The target is an AMP-binding enzyme C-terminal domain-containing protein from Lactiplantibacillus garii: MSAYVIERELLRHPHIQEAAAVGLKDHRLGEIIGAFIVATPGNTGLTLTMIKNFLAARGVAKKFWPEKIKIVAQLPRTSSGKVKKHQLVLAAQTDSPIISHDHAGHDSGWGVTMEA

The starting design is a 93-residue minibinder: SEEERLKRKVINKMLRYYASGEDPGGFGSGLVNILDELLSKFSLEEVKRIKNLYEEIAKEFKEKAKDIIDEDDAEDAAEVLSLLIEKVIKEKQ

Folding the sequences together gives this model.
């Protein structure tokens, strides 16, 4: 399963406007899937449990579900419009505020806090 | 020189990464993982030298990457290198 297939499934969710699936180091599992999500207006309350339930209903195999999500105001993009996934990976691993704005999710898997 | 050897190792690793194919599965972890592994093998002093050479490394990488990837992707990769240099220095201190 590629990141693009997971992102396509996420984008079928009515409250997800943009999604980027990235690989994150995990001490127990080696590498896990994290998802950076731009919610549709008014729908930033998406949780990891909601996302997992949606993917289960889509028939996506459990090993390809995100273990962490982060609701963000925007995805960092190159001038050609590509998501800067390397920077998302590094930000997630260092808990760095490379993304200038973030909305707290109650069940994100990261213990997410809002940053200005 | 030792500085040229360090520059060449970093630049060639990045160029080989992009030349061999992009990120497996499109998860974005590949460049981060290979650079973290490479930099972690250097001594703290060597990583500090790489930090001092960053502008030269970034300039040469972007020039040599023109035939492999977009300028945008090359800029992104250079920025990731800078962030990883700082991360690895902190880990080794």

The site runs from the target's N-terminus, across strand residues Ala21 to Gly23, to a lysine-rich loop and the helix bearing His86 and Leu90. A binder loop lies against the strand, while the binder's second and fourth helices cover the rest. All structures and binding effects here come from computation, not experiment. Each mutant carries swaps in the binder and is compared with the template, the best design so far.

## Positions 24, 25 and 27

With lysine in place of Pro24, aspartate in place of Gly25 and tyrosine in place of Phe27, the modelled interface improves. Tyr27 occupies much the same pocket as phenylalanine, among the target's Ala3, Ile6, Val22 and Ile33, and adds a hydrogen bond to the backbone of Met1. Asp25 keeps the backbone bond to target Ala3, and Lys24 only grazes target Tyr4. The new bond may help, though no swap is tested alone. This mutant becomes the template.

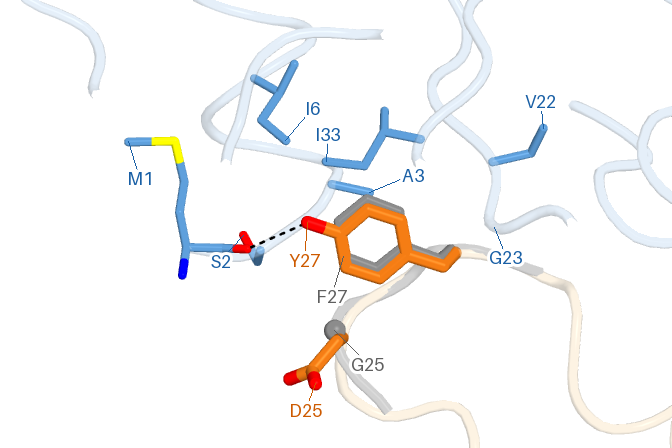
Tyr27 and Asp25 near target Met1, Ala3 and Ile6, with old side chains gray, new ones orange and target residues blue. In every panel, a dashed line is a polar contact in that particular model; the description keeps to bonds found in a majority of the models.

## Positions 23, 27 and 80

Threonine in place of Asp23, glutamine in place of Tyr27 and leucine in place of Val80 come out far behind in the prediction. The complex has no reliable arrangement from which to read contacts. Polar glutamine seems a poor substitute for a ring in a largely nonpolar pocket, but either other swap could contribute.

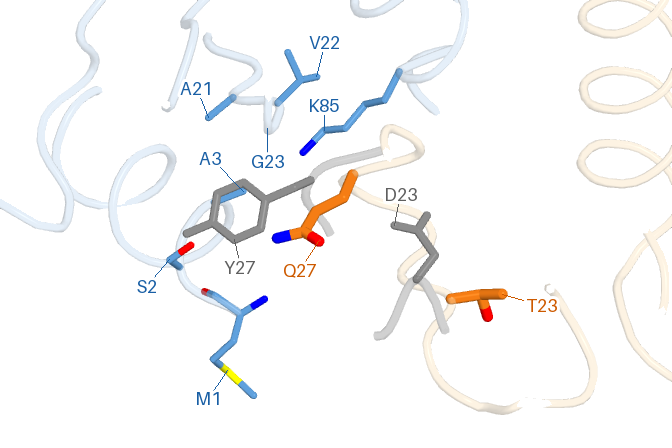
Gln27 and Thr23 with target Ala3, Val22, Gly23 and Lys85.

## Positions 31, 83 and 87

Alanine in place of Leu31, tyrosine in place of Leu83 and methionine in place of Lys87 are predicted to diminish binding. On the fourth helix, Tyr83 still rests on the target's Leu90, and Met87 reaches both Leu90 and Thr94. Ala31, however, hardly reaches target His86, which leucine lay against. That lost packing may outweigh the contacts gained.

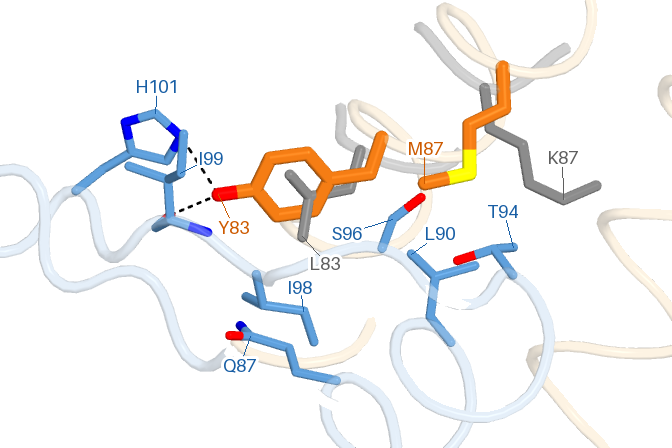
Tyr83 and Met87 with target Gln87, Leu90 and Thr94.

## Position 18

Phenylalanine in place of Tyr18, on the first helix, comes out ahead in the prediction. Either ring only brushes the target's His86, so direct contact explains little. Binder Asp23 gains a hydrogen bond to that histidine, while Asp72 loses bonds to target Ser79 and Ser80. Removing the hydroxyl may let the neighborhood settle differently. Phe18 joins the template.

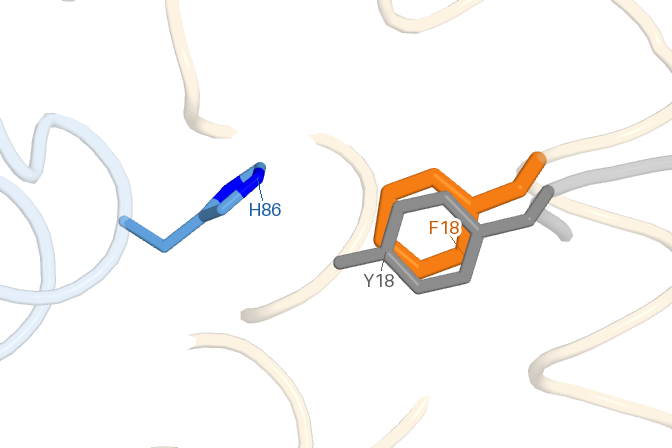
Phenylalanine in place of Tyr18, beside target His86.

## Position 31

The modelled interface deteriorates sharply with asparagine in place of Leu31. This second-helix residue now scarcely meets the target's His86, and binder Asp23 loses its bond there too. As with alanine, the histidine loses a nonpolar surface to lean on, which probably matters.

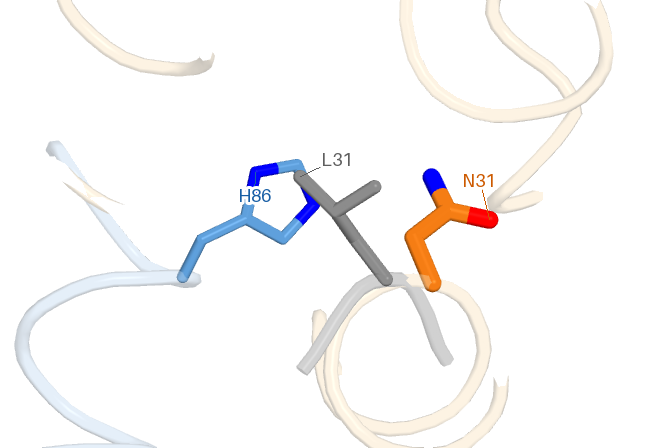
Asparagine in place of Leu31, beside target His86.

## Positions 17, 23 and 87

A mutant with arginine in place of Tyr17, lysine in place of Asp23 and arginine in place of Lys87 falls behind in the prediction. Arg87 keeps contact with the target's Thr94 and adds a hydrogen bond to Gln93. Arg17 and Lys23 find no lasting partner, giving up a light touch and a hydrogen bond at target His86. Extra positive charge may also sit poorly near this lysine-rich surface.

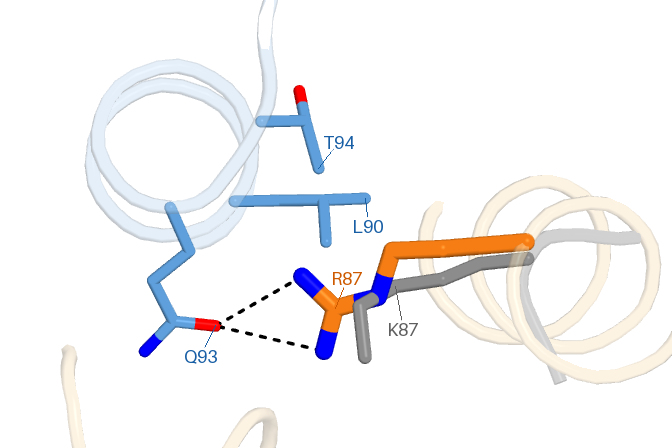
Arginine in place of Lys87, with target Leu90, Gln93 and Thr94.

## Position 36

Glutamate in place of Asp36 leaves predicted binding essentially unchanged. The longer side chain reaches from the second helix to form a salt bridge with the target's Lys25, where the template's aspartate has no persistent contact. Competition from water may cancel the benefit of such a pair. The template keeps Asp36.

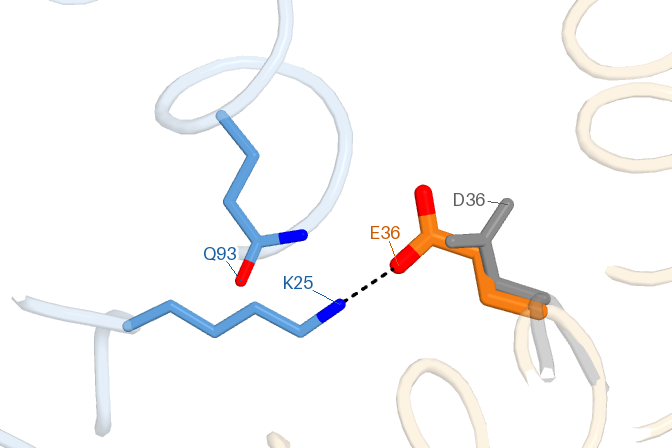
Glutamate in place of Asp36, with target Lys25 and Gln93.

## Positions 27, 29 and 33

With proline in place of Tyr27, alanine in place of Ser29 and serine in place of Asn33, the modelled interface deteriorates. Pro27 leaves the pocket for the target's Lys85 and His86, and binder Asp25 and Gly26 lose their backbone bonds. Ala29 bonds to target Gly23 and Glu31 through its backbone, while Ser33 largely gives up asparagine's contact with target Lys25. The loop appears to have shifted into a less favorable position.

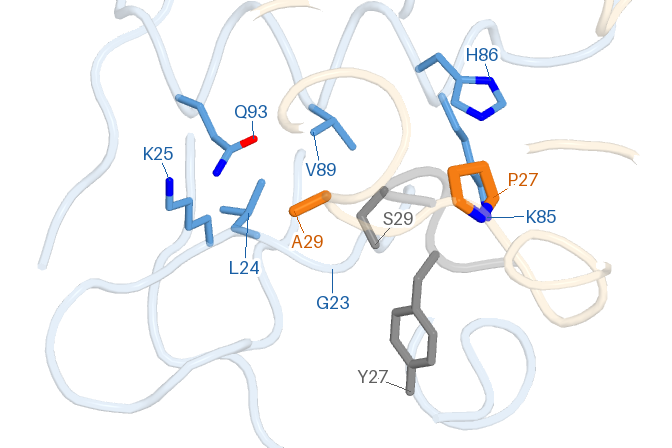
Pro27 and Ala29 with target Gly23, Lys25, Lys85 and His86.

## Positions 27, 72 and 73

Leucine in place of Tyr27, threonine in place of Asp72 and tryptophan in place of Asp73 are predicted to diminish binding greatly. Leu27 no longer reaches the target's Met1, Ile6 or Ile33. Thr72 loses the hydrogen bonds to target Thr78 and Ser80. Trp73 lies against target Lys82 but cannot pair with its charge, and binder Asp70 loses its salt bridge as well. With separate regions disturbed, the blame cannot be divided.

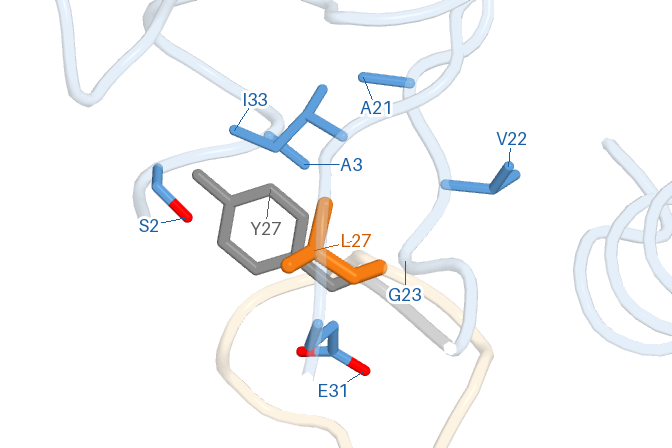
Leucine in place of Tyr27, with target Ala3, Val22, Gly23 and Ile33.

## Position 76

Valine in place of Asp76 comes out far behind in the prediction. From the fourth helix, aspartate lies against the target's Lys84 and hydrogen-bonds to Gln87; valine only rests on His86. Its side chain has neither charge nor hydrogen-bond acceptors, both of which this polar patch seems to favor.

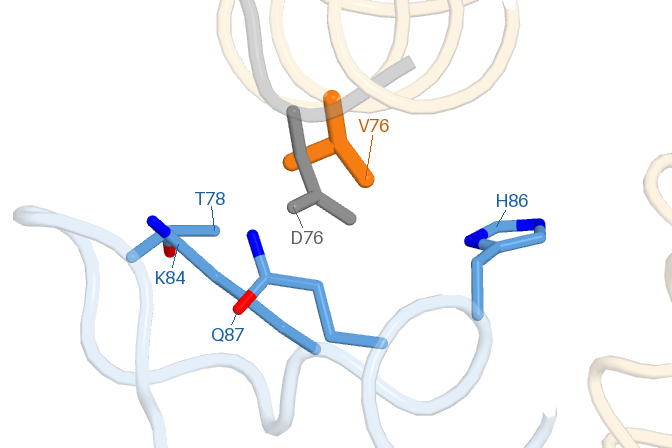
Valine in place of Asp76, with target Lys84, His86 and Gln87.

## Positions 73, 76 and 84

The modelled interface deteriorates badly with isoleucine in place of Asp73, tryptophan in place of Asp76 and methionine in place of Leu84. No dependable binding mode emerges. The mutant removes acids facing the target's Lys82 and Lys84, so a loss of charge complementarity is plausible, though methionine's part is unknown.

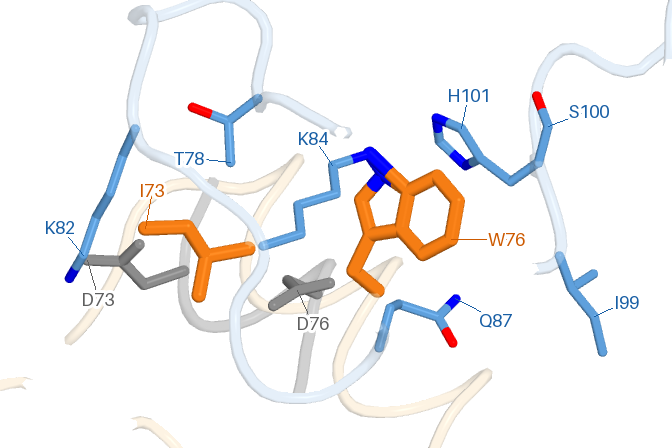
Trp76 and Ile73 with target Lys82, Lys84 and Gln87.

## Position 70

Predicted binding diminishes with arginine in place of Asp70. The salt bridge from this binder loop to the target's Lys82 disappears, leaving just a glancing contact with Ser80. Reversing the charge probably turns attraction into repulsion.

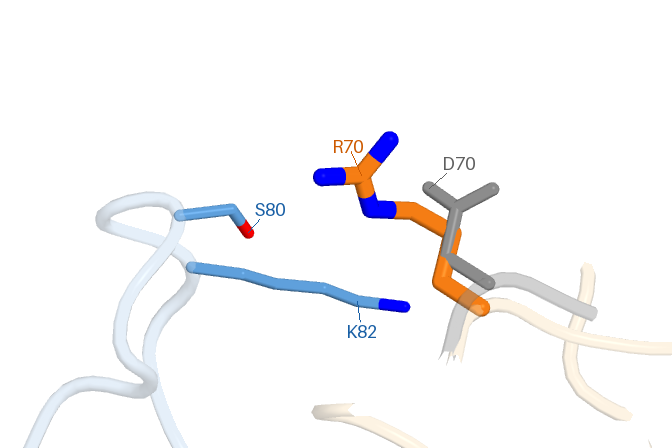
Arginine in place of Asp70, with target Ser80 and Lys82.

## Position 28

Tyrosine in place of Gly28 is predicted to boost binding. Glycine only skims the target's Lys85 and His86, whereas the ring lies against both, apparently filling unused space beside the binder loop. Binder Asp76 also gains hydrogen bonds to their backbone, though Val32 loses touch with His86. Tyr28 enters the template.

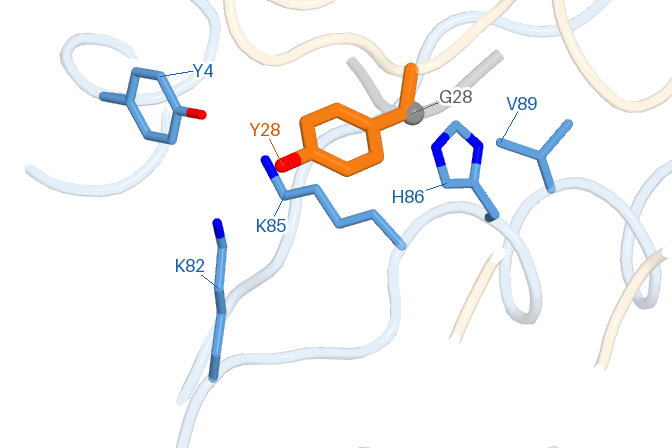
Tyrosine in place of Gly28, with target Lys85, His86 and Val89.

## Position 29

With leucine in place of Ser29, the mutant drops far behind in the prediction. Leucine touches the target's Gly23, Leu24 and Glu31 but cannot make serine's hydrogen bond to the glutamate. Covering a carboxylate without giving it a partner is a likely cost.

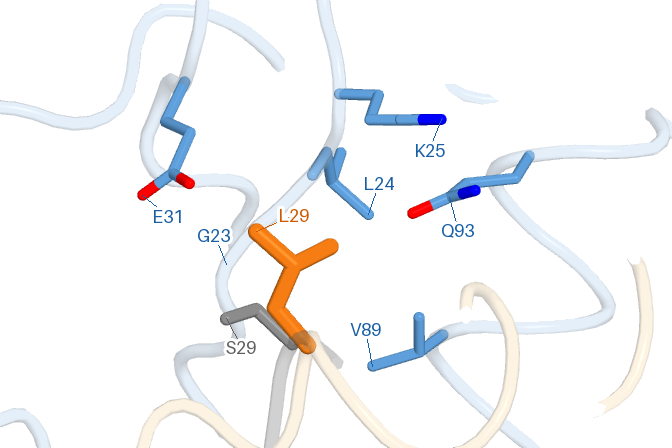
Leucine in place of Ser29, with target Gly23, Leu24 and Glu31.

## Positions 27, 29 and 70

Methionine in place of Tyr27, glycine in place of Ser29 and glutamate in place of Asp70 make the modelled interface deteriorate steeply. Met27 retains much of the pocket packing but not the bond to the target's Met1. Gly29 loses the bond to target Glu31, and Glu70, despite its charge, no longer bridges to target Lys82. These losses may add up.

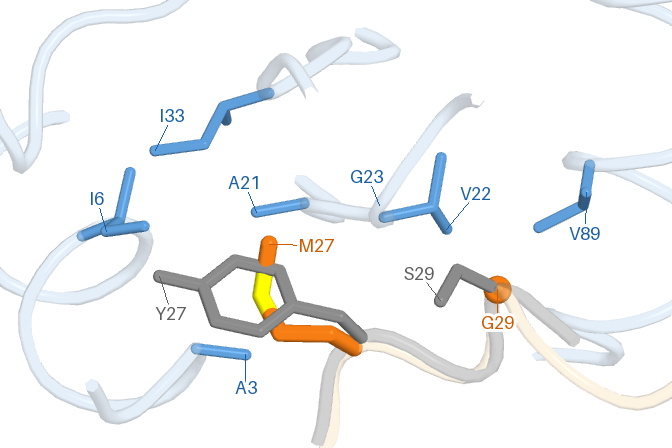
Met27 and Gly29 with target Ala3, Ile6, Gly23 and Ile33.

## Positions 25, 31 and 79

Glutamate in place of Asp25, valine in place of Leu31 and leucine in place of Glu79 are predicted to diminish binding markedly. Glu25 and Val31 preserve their predecessors' contacts with the target's Ala3 and His86. Leu79, on the fourth helix, gives up a salt bridge to target Lys84 and a hydrogen bond to Gln87. That is the most visible loss, although the smaller valine may also fit less well.

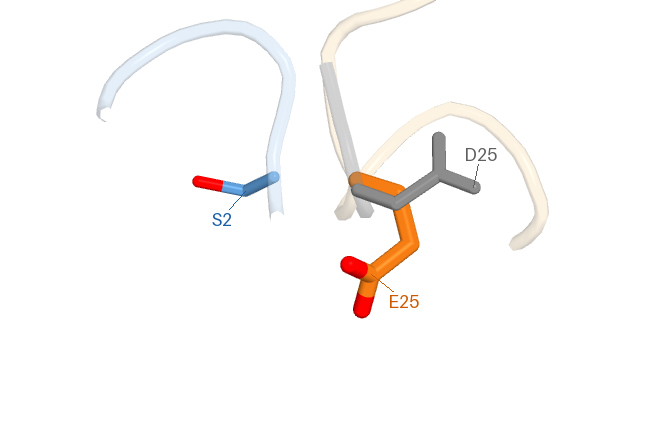
Glutamate in place of Asp25, beside target Ser2.

## Position 32

Aspartate in place of Val32 lands far behind in the prediction. Valine nestles against the target's Val89 and Leu90, while aspartate touches only Leu90. A charge on this nonpolar patch presumably sheds water and gets little in return.

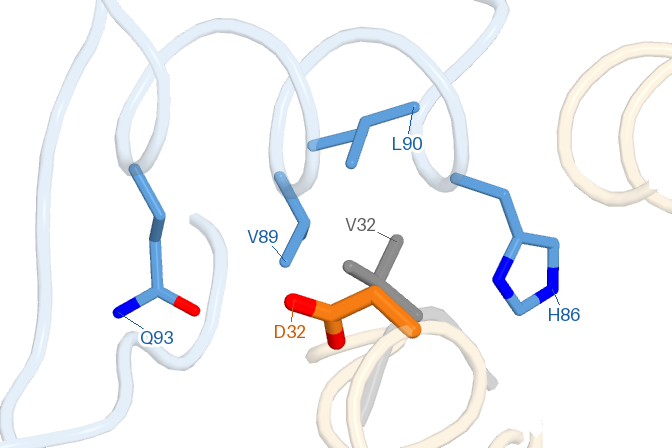
Aspartate in place of Val32, with target Val89 and Leu90.

## Position 23

With leucine in place of Asp23, the modelled interface deteriorates severely. The binder has no trustworthy placement at all. Leucine cannot hydrogen-bond to the target's His86, but earlier templates managed without that bond, so the contacts do not explain so large an effect.

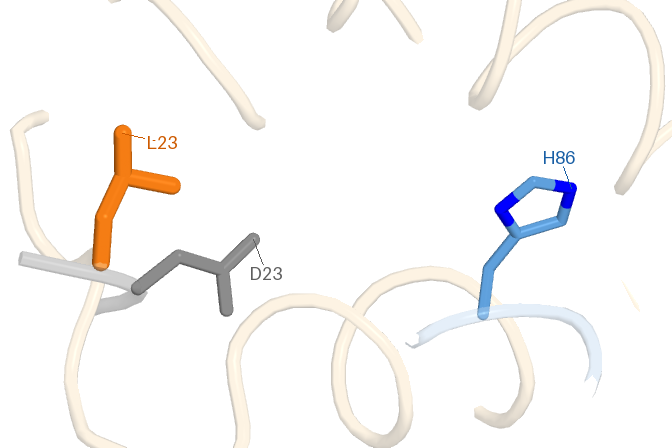
Leucine in place of Asp23, with target His86.

## Positions 18, 83 and 84

A mutant with tyrosine in place of Phe18 and glutamine in place of both Leu83 and Leu84 comes out far behind in the prediction. Its position on the target is uncertain. Both leucines had covered the target's Leu90, a job that suits polar glutamine poorly. Tyr18 was tolerated in earlier templates, which points toward the glutamines.

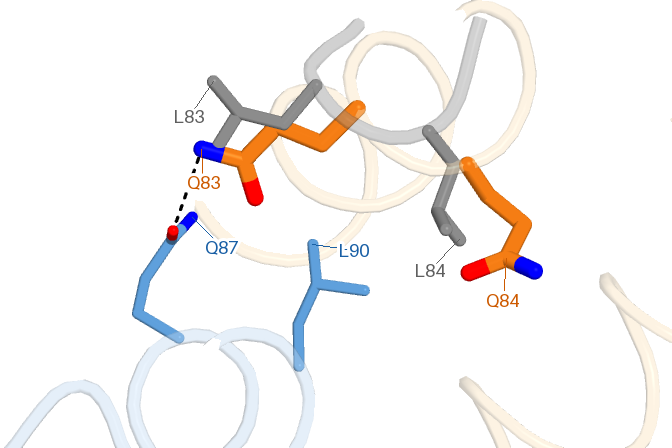
Gln83 and Gln84 with target Gln87 and Leu90.

## The resulting design

The best design overall is the Tyr28 mutant: SEEERLKRKVINKMLRYFASGEDKDGYYSGLVNILDELLSKFSLEEVKRIKNLYEEIAKEFKEKAKDIIDEDDAEDAAEVLSLLIEKVIKEKQ

It carries Phe18, Lys24, Asp25, Tyr27 and Tyr28, comes out far ahead of the start in the prediction, and has a confidently modelled interface.

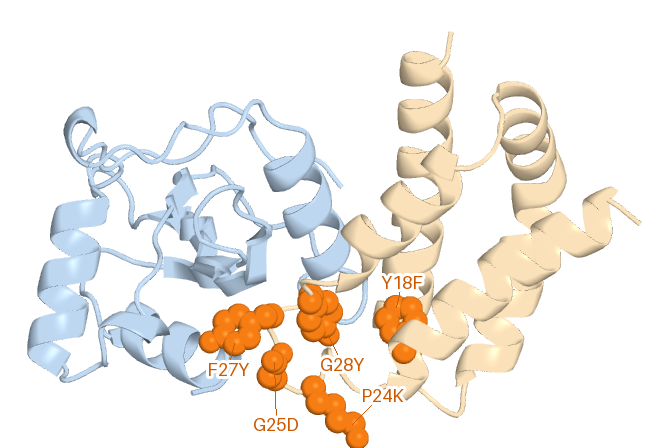
The whole final complex, with the target pale blue, the binder pale orange and side chains that differ from the start as orange spheres.

## What this target wants

The predictions favor a binder loop held by backbone bonds to the target's Ala3, Gly23 and Lys85. It carries an aromatic ring at position 27 for the pocket by target Ile6 and Ile33, although that position was never changed alone. Tyrosine at 28 covers target Lys85 and His86, and serine at 29 bonds to target Glu31.

Around the target's His86, Val89 and Leu90, the predictions favor nonpolar side chains: Phe18, Leu31, Val32, Leu83 and Leu84, with Asp23 as a polar partner for the histidine. Facing the target's stretch from Thr78 to Gln87, they favor acids: Asp70, Asp72, Asp73, Asp76 and Glu79. Of these acids, only Asp70 and Asp76 were tested singly.

The swaps to avoid, according to the predictions, are those that put polar groups on the nonpolar patch, replace those acids with nonpolar or positive side chains, or put leucine at 23 or 29. An added salt bridge, as at position 36, need not bring any predicted gain.